A tryptophan sits among valines and charged side chains on one helical face of the target, a hemerythrin-like domain-containing protein from Burkholderiales. The binder is a nanobody, numbered sequentially along its chain rather than by an antibody scheme. All structures and binding effects here are model predictions, not experimental findings.

Target sequence: MMTLSWSDSLTLGVPVLDRMHREFVQRLARVQDADNEHLEPAWRALVEHAAEVFGAEDEWMQATGHAGAASHRSKHHVVLEVMREGLLQAGEGRLLQVREMARQLGSWFVHHVQTLDAALALHLRNTGVDQADSARQVTSSHGPPERILQPVP

Starting nanobody: QVQLVETGGGSVQAGDSLTLSCAASERLDNIILVGWYRQVPGKEREPVAALFVEIGFTNYADSVEGRFTISRDNAKNTMYLRMSSLKPEDTAVYYCAARIYDEDGVEKYYWGQGTQVTVSS

Co-folded model of the target and the binder:
Amino acid sequence: MMTLSWSDSLTLGVPVLDRMHREFVQRLARVQDADNEHLEPAWRALVEHAAEVFGAEDEWMQATGHAGAASHRSKHHVVLEVMREGLLQAGEGRLLQVREMARQLGSWFVHHVQTLDAALALHLRNTGVDQADSARQVTSSHGPPERILQPVP
Amino acid sequence: QVQLVETGGGSVQAGDSLTLSCAASERLDNIILVGWYRQVPGKEREPVAALFVEIGFTNYADSVEGRFTISRDNAKNTMYLRMSSLKPEDTAVYYCAARIYDEDGVEKYYWGQGTQVTVSS
Repeated sequence: MMTLSWSDSLTLGVPVLDRMHREFVQRLARVQDADNEHLEPAWRALVEHAAEVFGAEDEWMQATGHAGAASHRSKHHVVLEVMREGLLQAGEGRLLQVREMARQLGSWFVHHVQTLDAALALHLRNTGVDQADSARQVTSSHGPPERILQPVP
Repeated sequence: QVQLVETGGGSVQAGDSLTLSCAASERLDNIILVGWYRQVPGKEREPVAALFVEIGFTNYADSVEGRFTISRDNAKNTMYLRMSSLKPEDTAVYYCAARIYDEDGVEKYYWGQGTQVTVSS
């Protein structure tokens, strides 16, 4: 399986987005290269970074009135829930499922950057927001991960 | 008032194949997952298969992996469970389910009424 690597096709020309997205690619590569002993901590680190990236993007979209914000934010929320389910599966020893999730996430990330994040980048340039030096840190507000397939009350 | 309706259940012999369908009464947006669950009388409802719509990831219970396949026809707003190499242990009521975010960002869960699958030796 090919490890996702950074390429010019992922560059959006907004320095803070490009830095956060490059770190995402690096952490995903660490997951893909991890042996079984190191898979869970690598996945956890990726989940934490994803929460930061998605949180920052969501905040910028809301603060600047981006027309696509609601739909874009919903995709972030769905993917983050899937990634948190992967953390539960890693803790249960279902490592092959986590590896498959990582592979699918790579394909998703490329598409998401080139479509929804590209639109966000254009919007940010048009509104004059310059995020050149650092990303805002966003702490997760979610409680413990839920089992996605749990029965409902 | 979304309703999920399962069809395709019935009685078959061990080794046979069967395909269940689940149609939603209206289009569902912002879907987290669609899935199949099953229940044997006197036991808890258990997950069988899930499709995580945004990233296309599928997950299966160990007991059905390699034999069952979940899929979705986006145009028809319908999901399927193809069951092959059926065993008597697969006898249960099968439920489809969908987990979504509504327009206010609140999670909603929808369940079908279930369809019986009976597998004879």

Each variant is built from, and compared with, the best design so far, called the reference. All changes are to the binder.

The first variant changes isoleucine 55 to tryptophan and arginine 99 to alanine. Ile55, in CDR2, rests against the target's Val82 and Trp108, while Arg99, in CDR3, forms a salt bridge with its Glu81. Predicted binding is reduced, and no reliable pose emerges. Crowding by the large ring, loss of the charge pair, or both could be responsible.

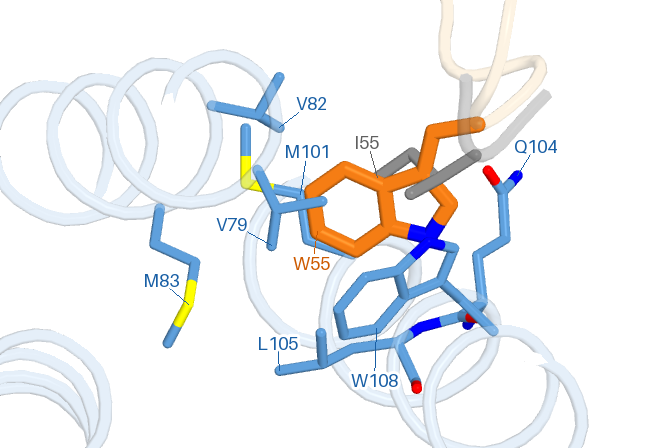
Isoleucine 55 to tryptophan near target Val82 and Trp108, with the old side chain gray, the new one orange and target residues blue. Dashes in these pictures mark polar contacts in a single prediction; the discussion ignores those that don't recur across predictions.

Next is glycine 105 to tyrosine, at a CDR3 position with no steady target contact. The change is predicted to stabilize the complex greatly, and this variant becomes the reference. The ring lies against the target's Ala70, Ser71 and Ser74. Small side chains leave a helix surface accessible, which probably lets the tyrosine extend the interface.

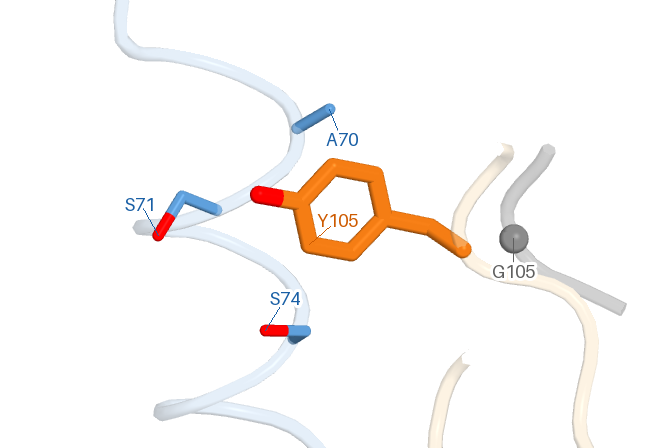
Glycine 105 to tyrosine, with target Ala70, Ser71 and Ser74.

Tyrosine 105 to asparagine is paired with tyrosine 109 to glutamine. The former covers that small-residue patch, while the latter has no lasting contact. Computed binding goes down sharply. Asn105 touches the target's His77 instead, and Gln109 stays free. Uncovering the patch is the likelier cause, though the changes are not separated.

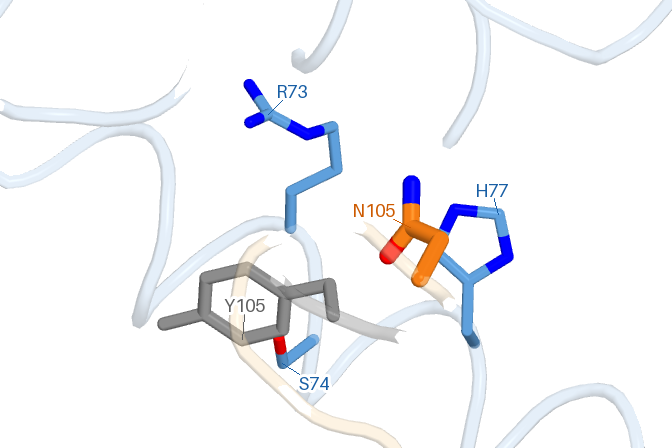
Tyrosine 105 to asparagine, with target Arg73, Ser74 and His77.

In CDR2, phenylalanine 52 to tyrosine comes with phenylalanine 57 to tyrosine. Both rings touch the target's Val82 and Ile148; Phe52 also meets Val78 and Glu81, and Phe57 meets Met101. Predicted binding is improved, and both changes enter the reference. Tyr52 hydrogen-bonds to the target's Glu81 and Tyr57 to its Gln97. The hydroxyls seem to suit the polar rim while the rings keep Val82 covered.

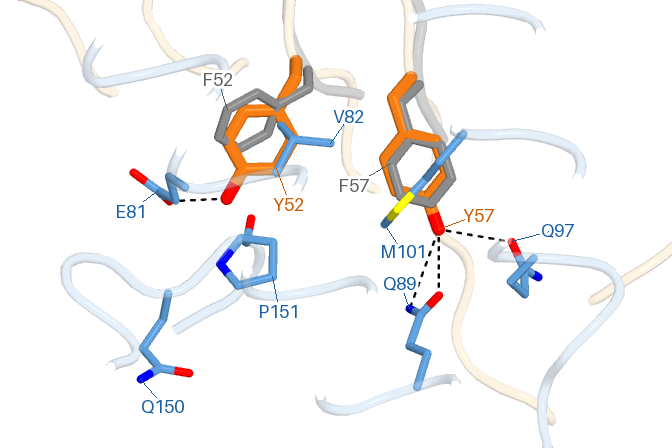
Phenylalanine 52 to tyrosine and phenylalanine 57 to tyrosine, with target Glu81, Val82, Gln97 and Met101.

Three conservative changes follow: tyrosine 57 to phenylalanine, arginine 99 to lysine and tyrosine 105 to phenylalanine. The old residues engage the target's Gln97, Glu81 and Ser74 patch, respectively. Together the changes are predicted to be very harmful. Phe57 cannot make the hydrogen bond, Lys99 only grazes Glu81, and Phe105 moves toward the target's Arg73. Several modest losses may be adding up.

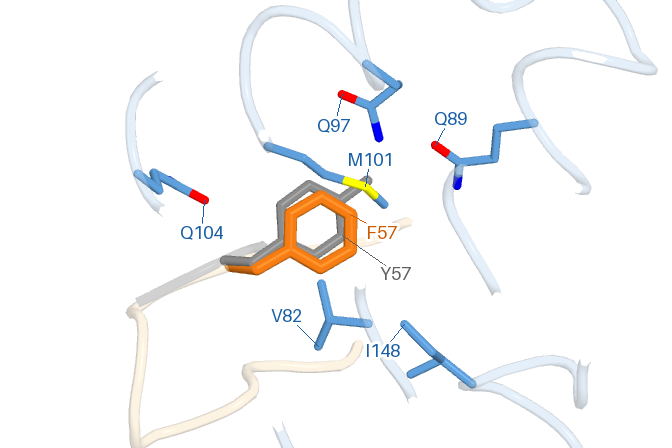
Tyrosine 57 to phenylalanine, with target Val82, Gln97, Met101 and Ile148.

Another variant combines leucine 33 to aspartate, arginine 99 to tyrosine and tyrosine 105 to arginine. Leu33, in CDR1, now has no steady contact, Arg99 pairs with the target's Glu81, and Tyr105 covers its patch. The set is expected to reduce affinity. The pose shifts, Asp33 and Tyr99 find no partner, and Arg105 lands beside the target's Arg73. Charge repulsion and the missing salt bridge are both plausible costs.

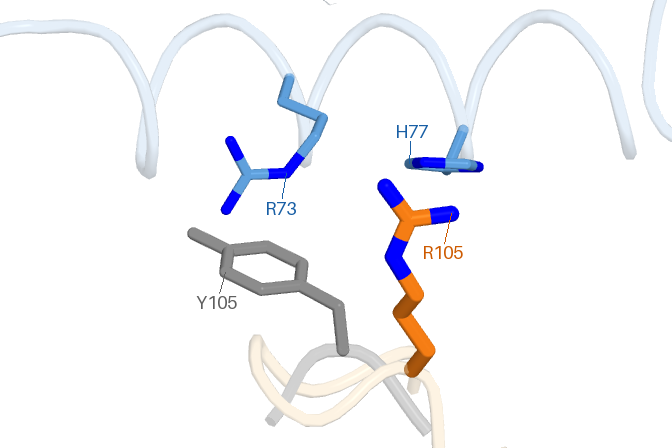
Tyrosine 105 to arginine, with target Arg73 and His77.

Tyrosine 52 to histidine, glycine 56 to tyrosine and glutamate 107 to leucine are tried together. Tyr52 bonds to the target's Glu81, while Gly56 and Glu107 only brush its Gln104 and His77. The combination is predicted to destabilize the complex severely. His52 bonds to the backbone of target Val78 instead, Tyr56 adds little, and Leu107 makes no steady contact. The binder's Tyr57 also loses its bond to Gln97, so a weakened polar network may be the reason.

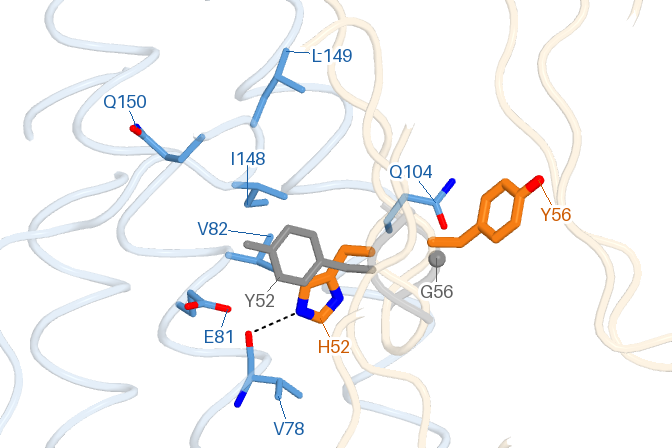
Tyrosine 52 to histidine and glycine 56 to tyrosine, with target Val78, Glu81, Val82 and Gln104.

Tyrosine 52 to methionine is then joined by glutamate 54 to tryptophan. Tyr52 contacts the target's Glu81 and Val82; Glu54 forms a salt bridge with its Lys75 and a hydrogen bond with its Trp108. Computed binding falls steeply, and the binder cannot be placed with confidence. Neither replacement can reproduce those polar interactions, which probably help anchor CDR2.

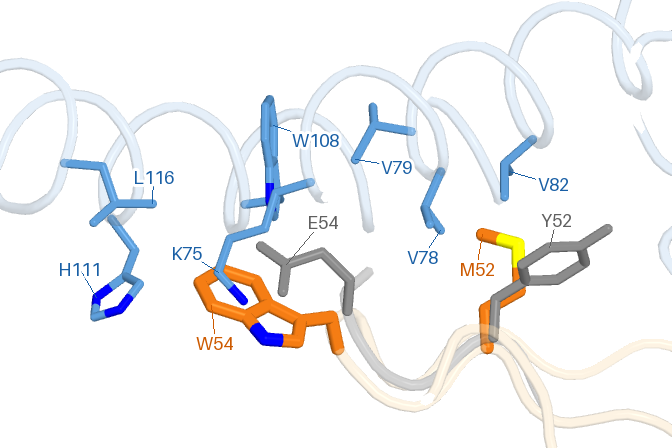
Glutamate 54 to tryptophan and tyrosine 52 to methionine, laid onto the earlier pose, with target Lys75, Val82 and Trp108.

Arginine 99 to lysine now appears alone, at the salt bridge to target Glu81. It is predicted to be harmful. Lys99 makes no steady contact, and the binder's Tyr52 loses its bond to Glu81 too. In this pose, arginine's longer reach appears necessary.

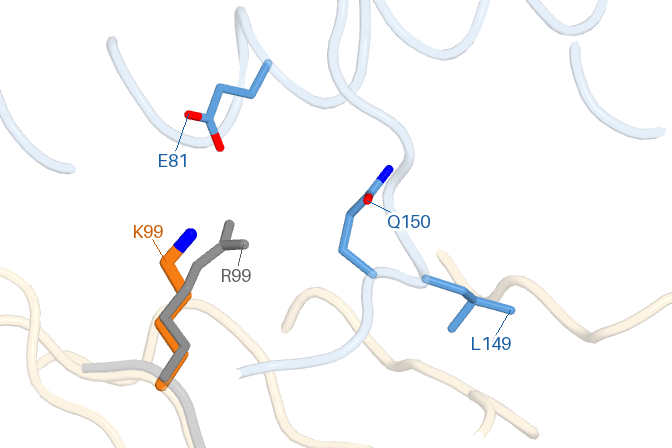
Arginine 99 to lysine, with target Glu81, Leu149 and Gln150.

Tyrosine 101 to leucine alters a CDR3 residue lying against the target's Ser74. Predicted binding is essentially unchanged, and the reference stays. The pose shifts and Leu101 settles on the target's His77 and Val78, but the binder's Tyr52 gives up its Glu81 bond. Gains and losses seem to cancel.

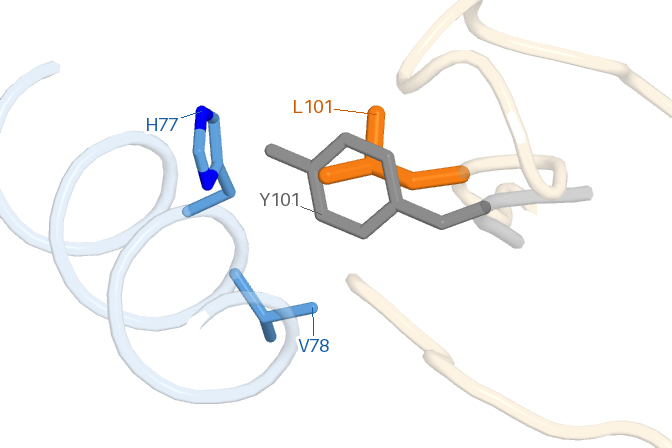
Tyrosine 101 to leucine, with target His77 and Val78.

The next set is alanine 50 to serine, tyrosine 52 to phenylalanine and tyrosine 105 to arginine. Ala50 has no regular partner, Tyr52 bonds to target Glu81, and Tyr105 covers the Ser74 patch. Predicted binding is greatly reduced. In a shifted pose, Ser50 remains unengaged, Phe52 makes only nonpolar contacts, and Arg105 again meets the target's Arg73. The lost bond and the like charges may both contribute.

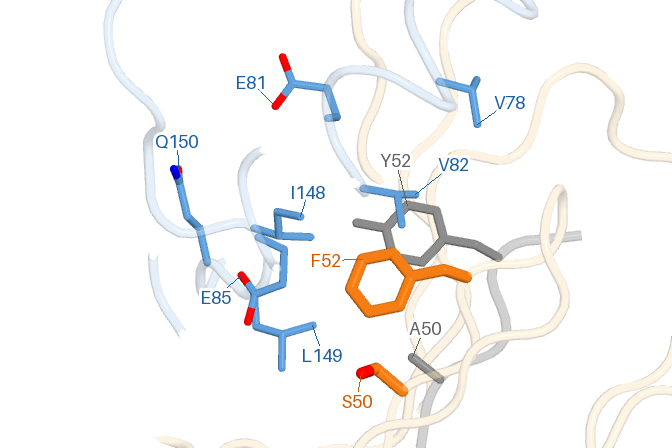
Tyrosine 52 to phenylalanine and alanine 50 to serine, with target Glu81, Val82 and Ile148.

Leucine 33 to isoleucine and glycine 56 to asparagine accompany arginine 99 to lysine. Leu33 is free, Gly56 skims the target's Gln104, and Arg99 pairs with its Glu81. Computed binding goes down. Ile33 and Asn56 add no contacts, while the salt bridge and Tyr52's hydrogen bond vanish. This mirrors the lysine change alone, which could account for the result.

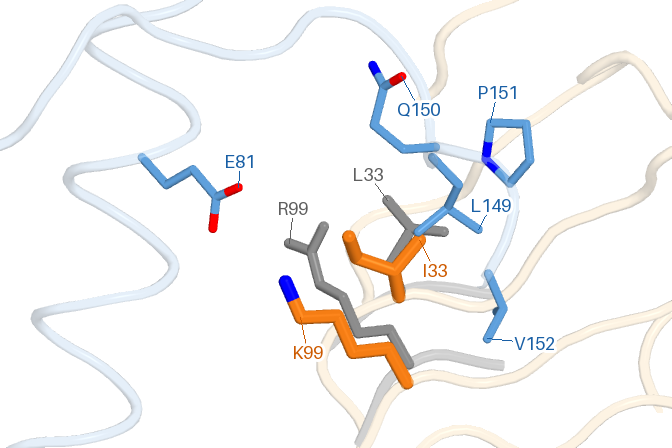
Arginine 99 to lysine and leucine 33 to isoleucine, with target Glu81, Leu149 and Val152.

Glutamate 107 to arginine and tyrosine 109 to arginine replace one residue that grazes target His77 and another with no steady contact. The pair is expected to reduce affinity substantially. Arg107 does form a salt bridge with the target's Glu81, while Arg109 stays free. However, the pose shifts and the binder's Ile32, Tyr52 and Ile55 each lose a contact, perhaps outweighing the new bridge.

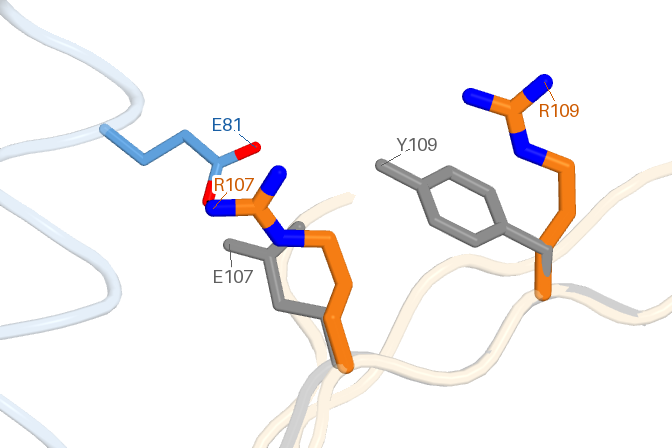
Glutamate 107 to arginine and tyrosine 109 to arginine, with target Glu81.

Glycine 56 to asparagine returns with tyrosine 57 to serine. Gly56 skims the target's Gln104, and Tyr57 touches its Val82 and Met101 and bonds to Gln97. This is predicted to be helpful and gives a new reference. Asn56 still makes little contact, and Ser57 meets Gln104. The pose shifts, with the binder's Tyr52 trading its Glu81 bond for one to target Gln89 and reaching Glu85 and Met101. Removing one ring may make room for the other, though a role for Asn56 is not excluded.

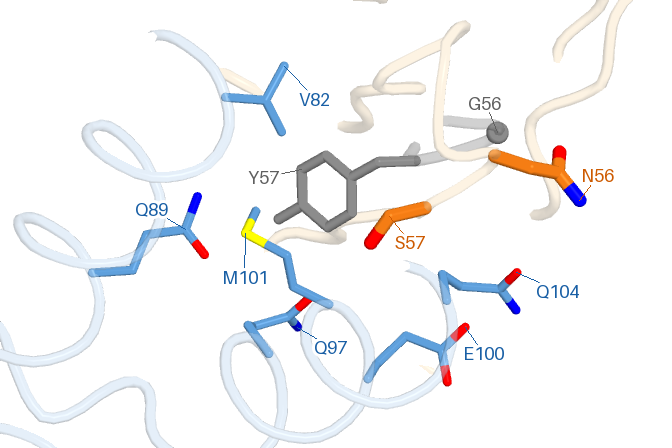
Tyrosine 57 to serine and glycine 56 to asparagine, with target Gln89, Gln97, Met101 and Gln104.

Serine 57 to tyrosine is combined with glutamate 103 to proline. Ser57 touches the target's Gln104, and Glu103 has no steady contact. The pair is predicted to destabilize the complex strongly. Tyr57 takes over target Gln89 and Met101 from Tyr52, the binder's Asn59 loses its bond to target Arg94, and Pro103 just brushes Ser74. The rings appear to compete, but proline may also strain CDR3.

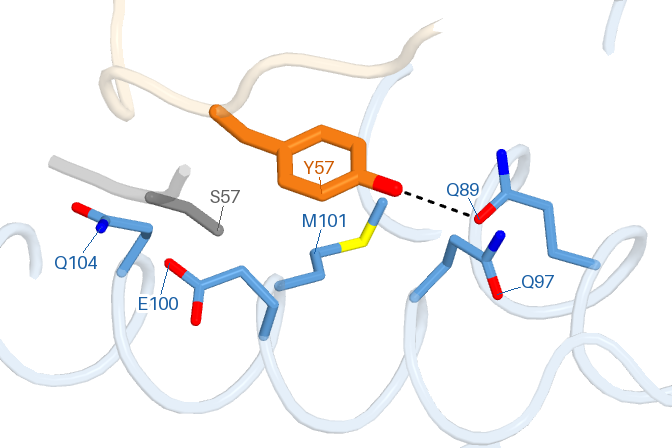
Serine 57 to tyrosine, with target Gln89, Glu100, Met101 and Gln104.

Isoleucine 32 to valine, arginine 99 to lysine and tyrosine 101 to leucine come together. All three old residues now touch the target's Glu81; Arg99 forms salt bridges with both it and Glu85, and Tyr101 also covers His77 and Val78. The set is expected to enhance affinity and is carried forward. Val32 adds target Val82, Lys99 keeps both bridges, and Leu101 retains His77 and Val78. The shifted pose apparently brings the acids within lysine's reach, but the contacts do not show which change supplies the gain.

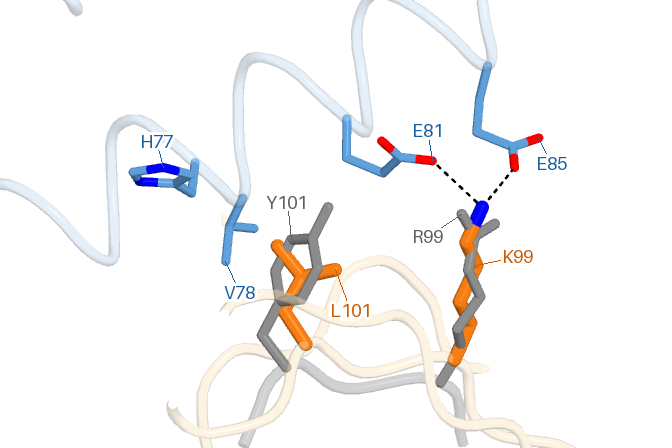
Tyrosine 101 to leucine and arginine 99 to lysine, with target His77, Val78, Glu81 and Glu85.

This variant is the best overall, with a confidently modelled interface and predicted binding far above the start. It carries Val32, Tyr52, Asn56, Ser57, Lys99, Leu101 and Tyr105.

Final nanobody: QVQLVETGGGSVQAGDSLTLSCAASERLDNIVLVGWYRQVPGKEREPVAALYVEINSTNYADSVEGRFTISRDNAKNTMYLRMSSLKPEDTAVYYCAAKILDEDYVEKYYWGQGTQVTVSS

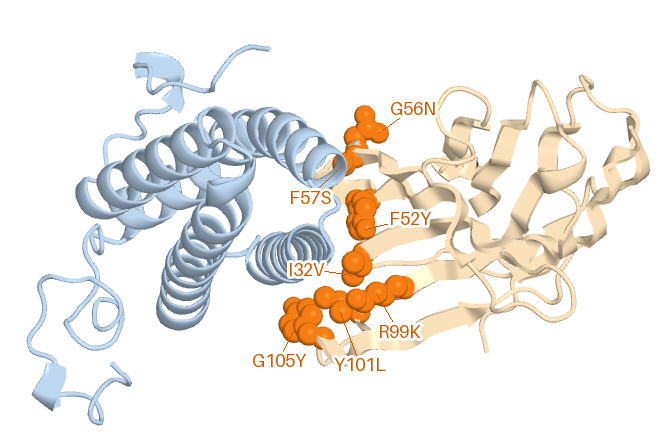
The final complex, target pale blue and binder pale orange, with side chains that differ from the start as orange spheres.

The predictions favor a binder that covers the target's Val78, Val79, Val82 and Trp108 with moderately sized nonpolar side chains, here Val32, Ile55 and Leu101, and matches the surrounding polar groups. Binder position 54 keeps a glutamate for target Lys75 and Trp108. Position 52 suits a tyrosine spanning Val82, Met101 and Gln89, with a small neighbor at 57 in the final pose, while Asn59 bonds to target Gln89 and Arg94. Position 99 needs a positive charge that reaches the target's Glu81 and Glu85, and whether lysine suffices depends on the pose. Tyrosine at 105, beside target Ser74, is the one gain traced to a single change.

The predictions argue against arginine facing the target's Arg73, tryptophan at binder position 54 or 55, and new charge pairs that displace existing contacts, although these warnings all come from variants with several changes.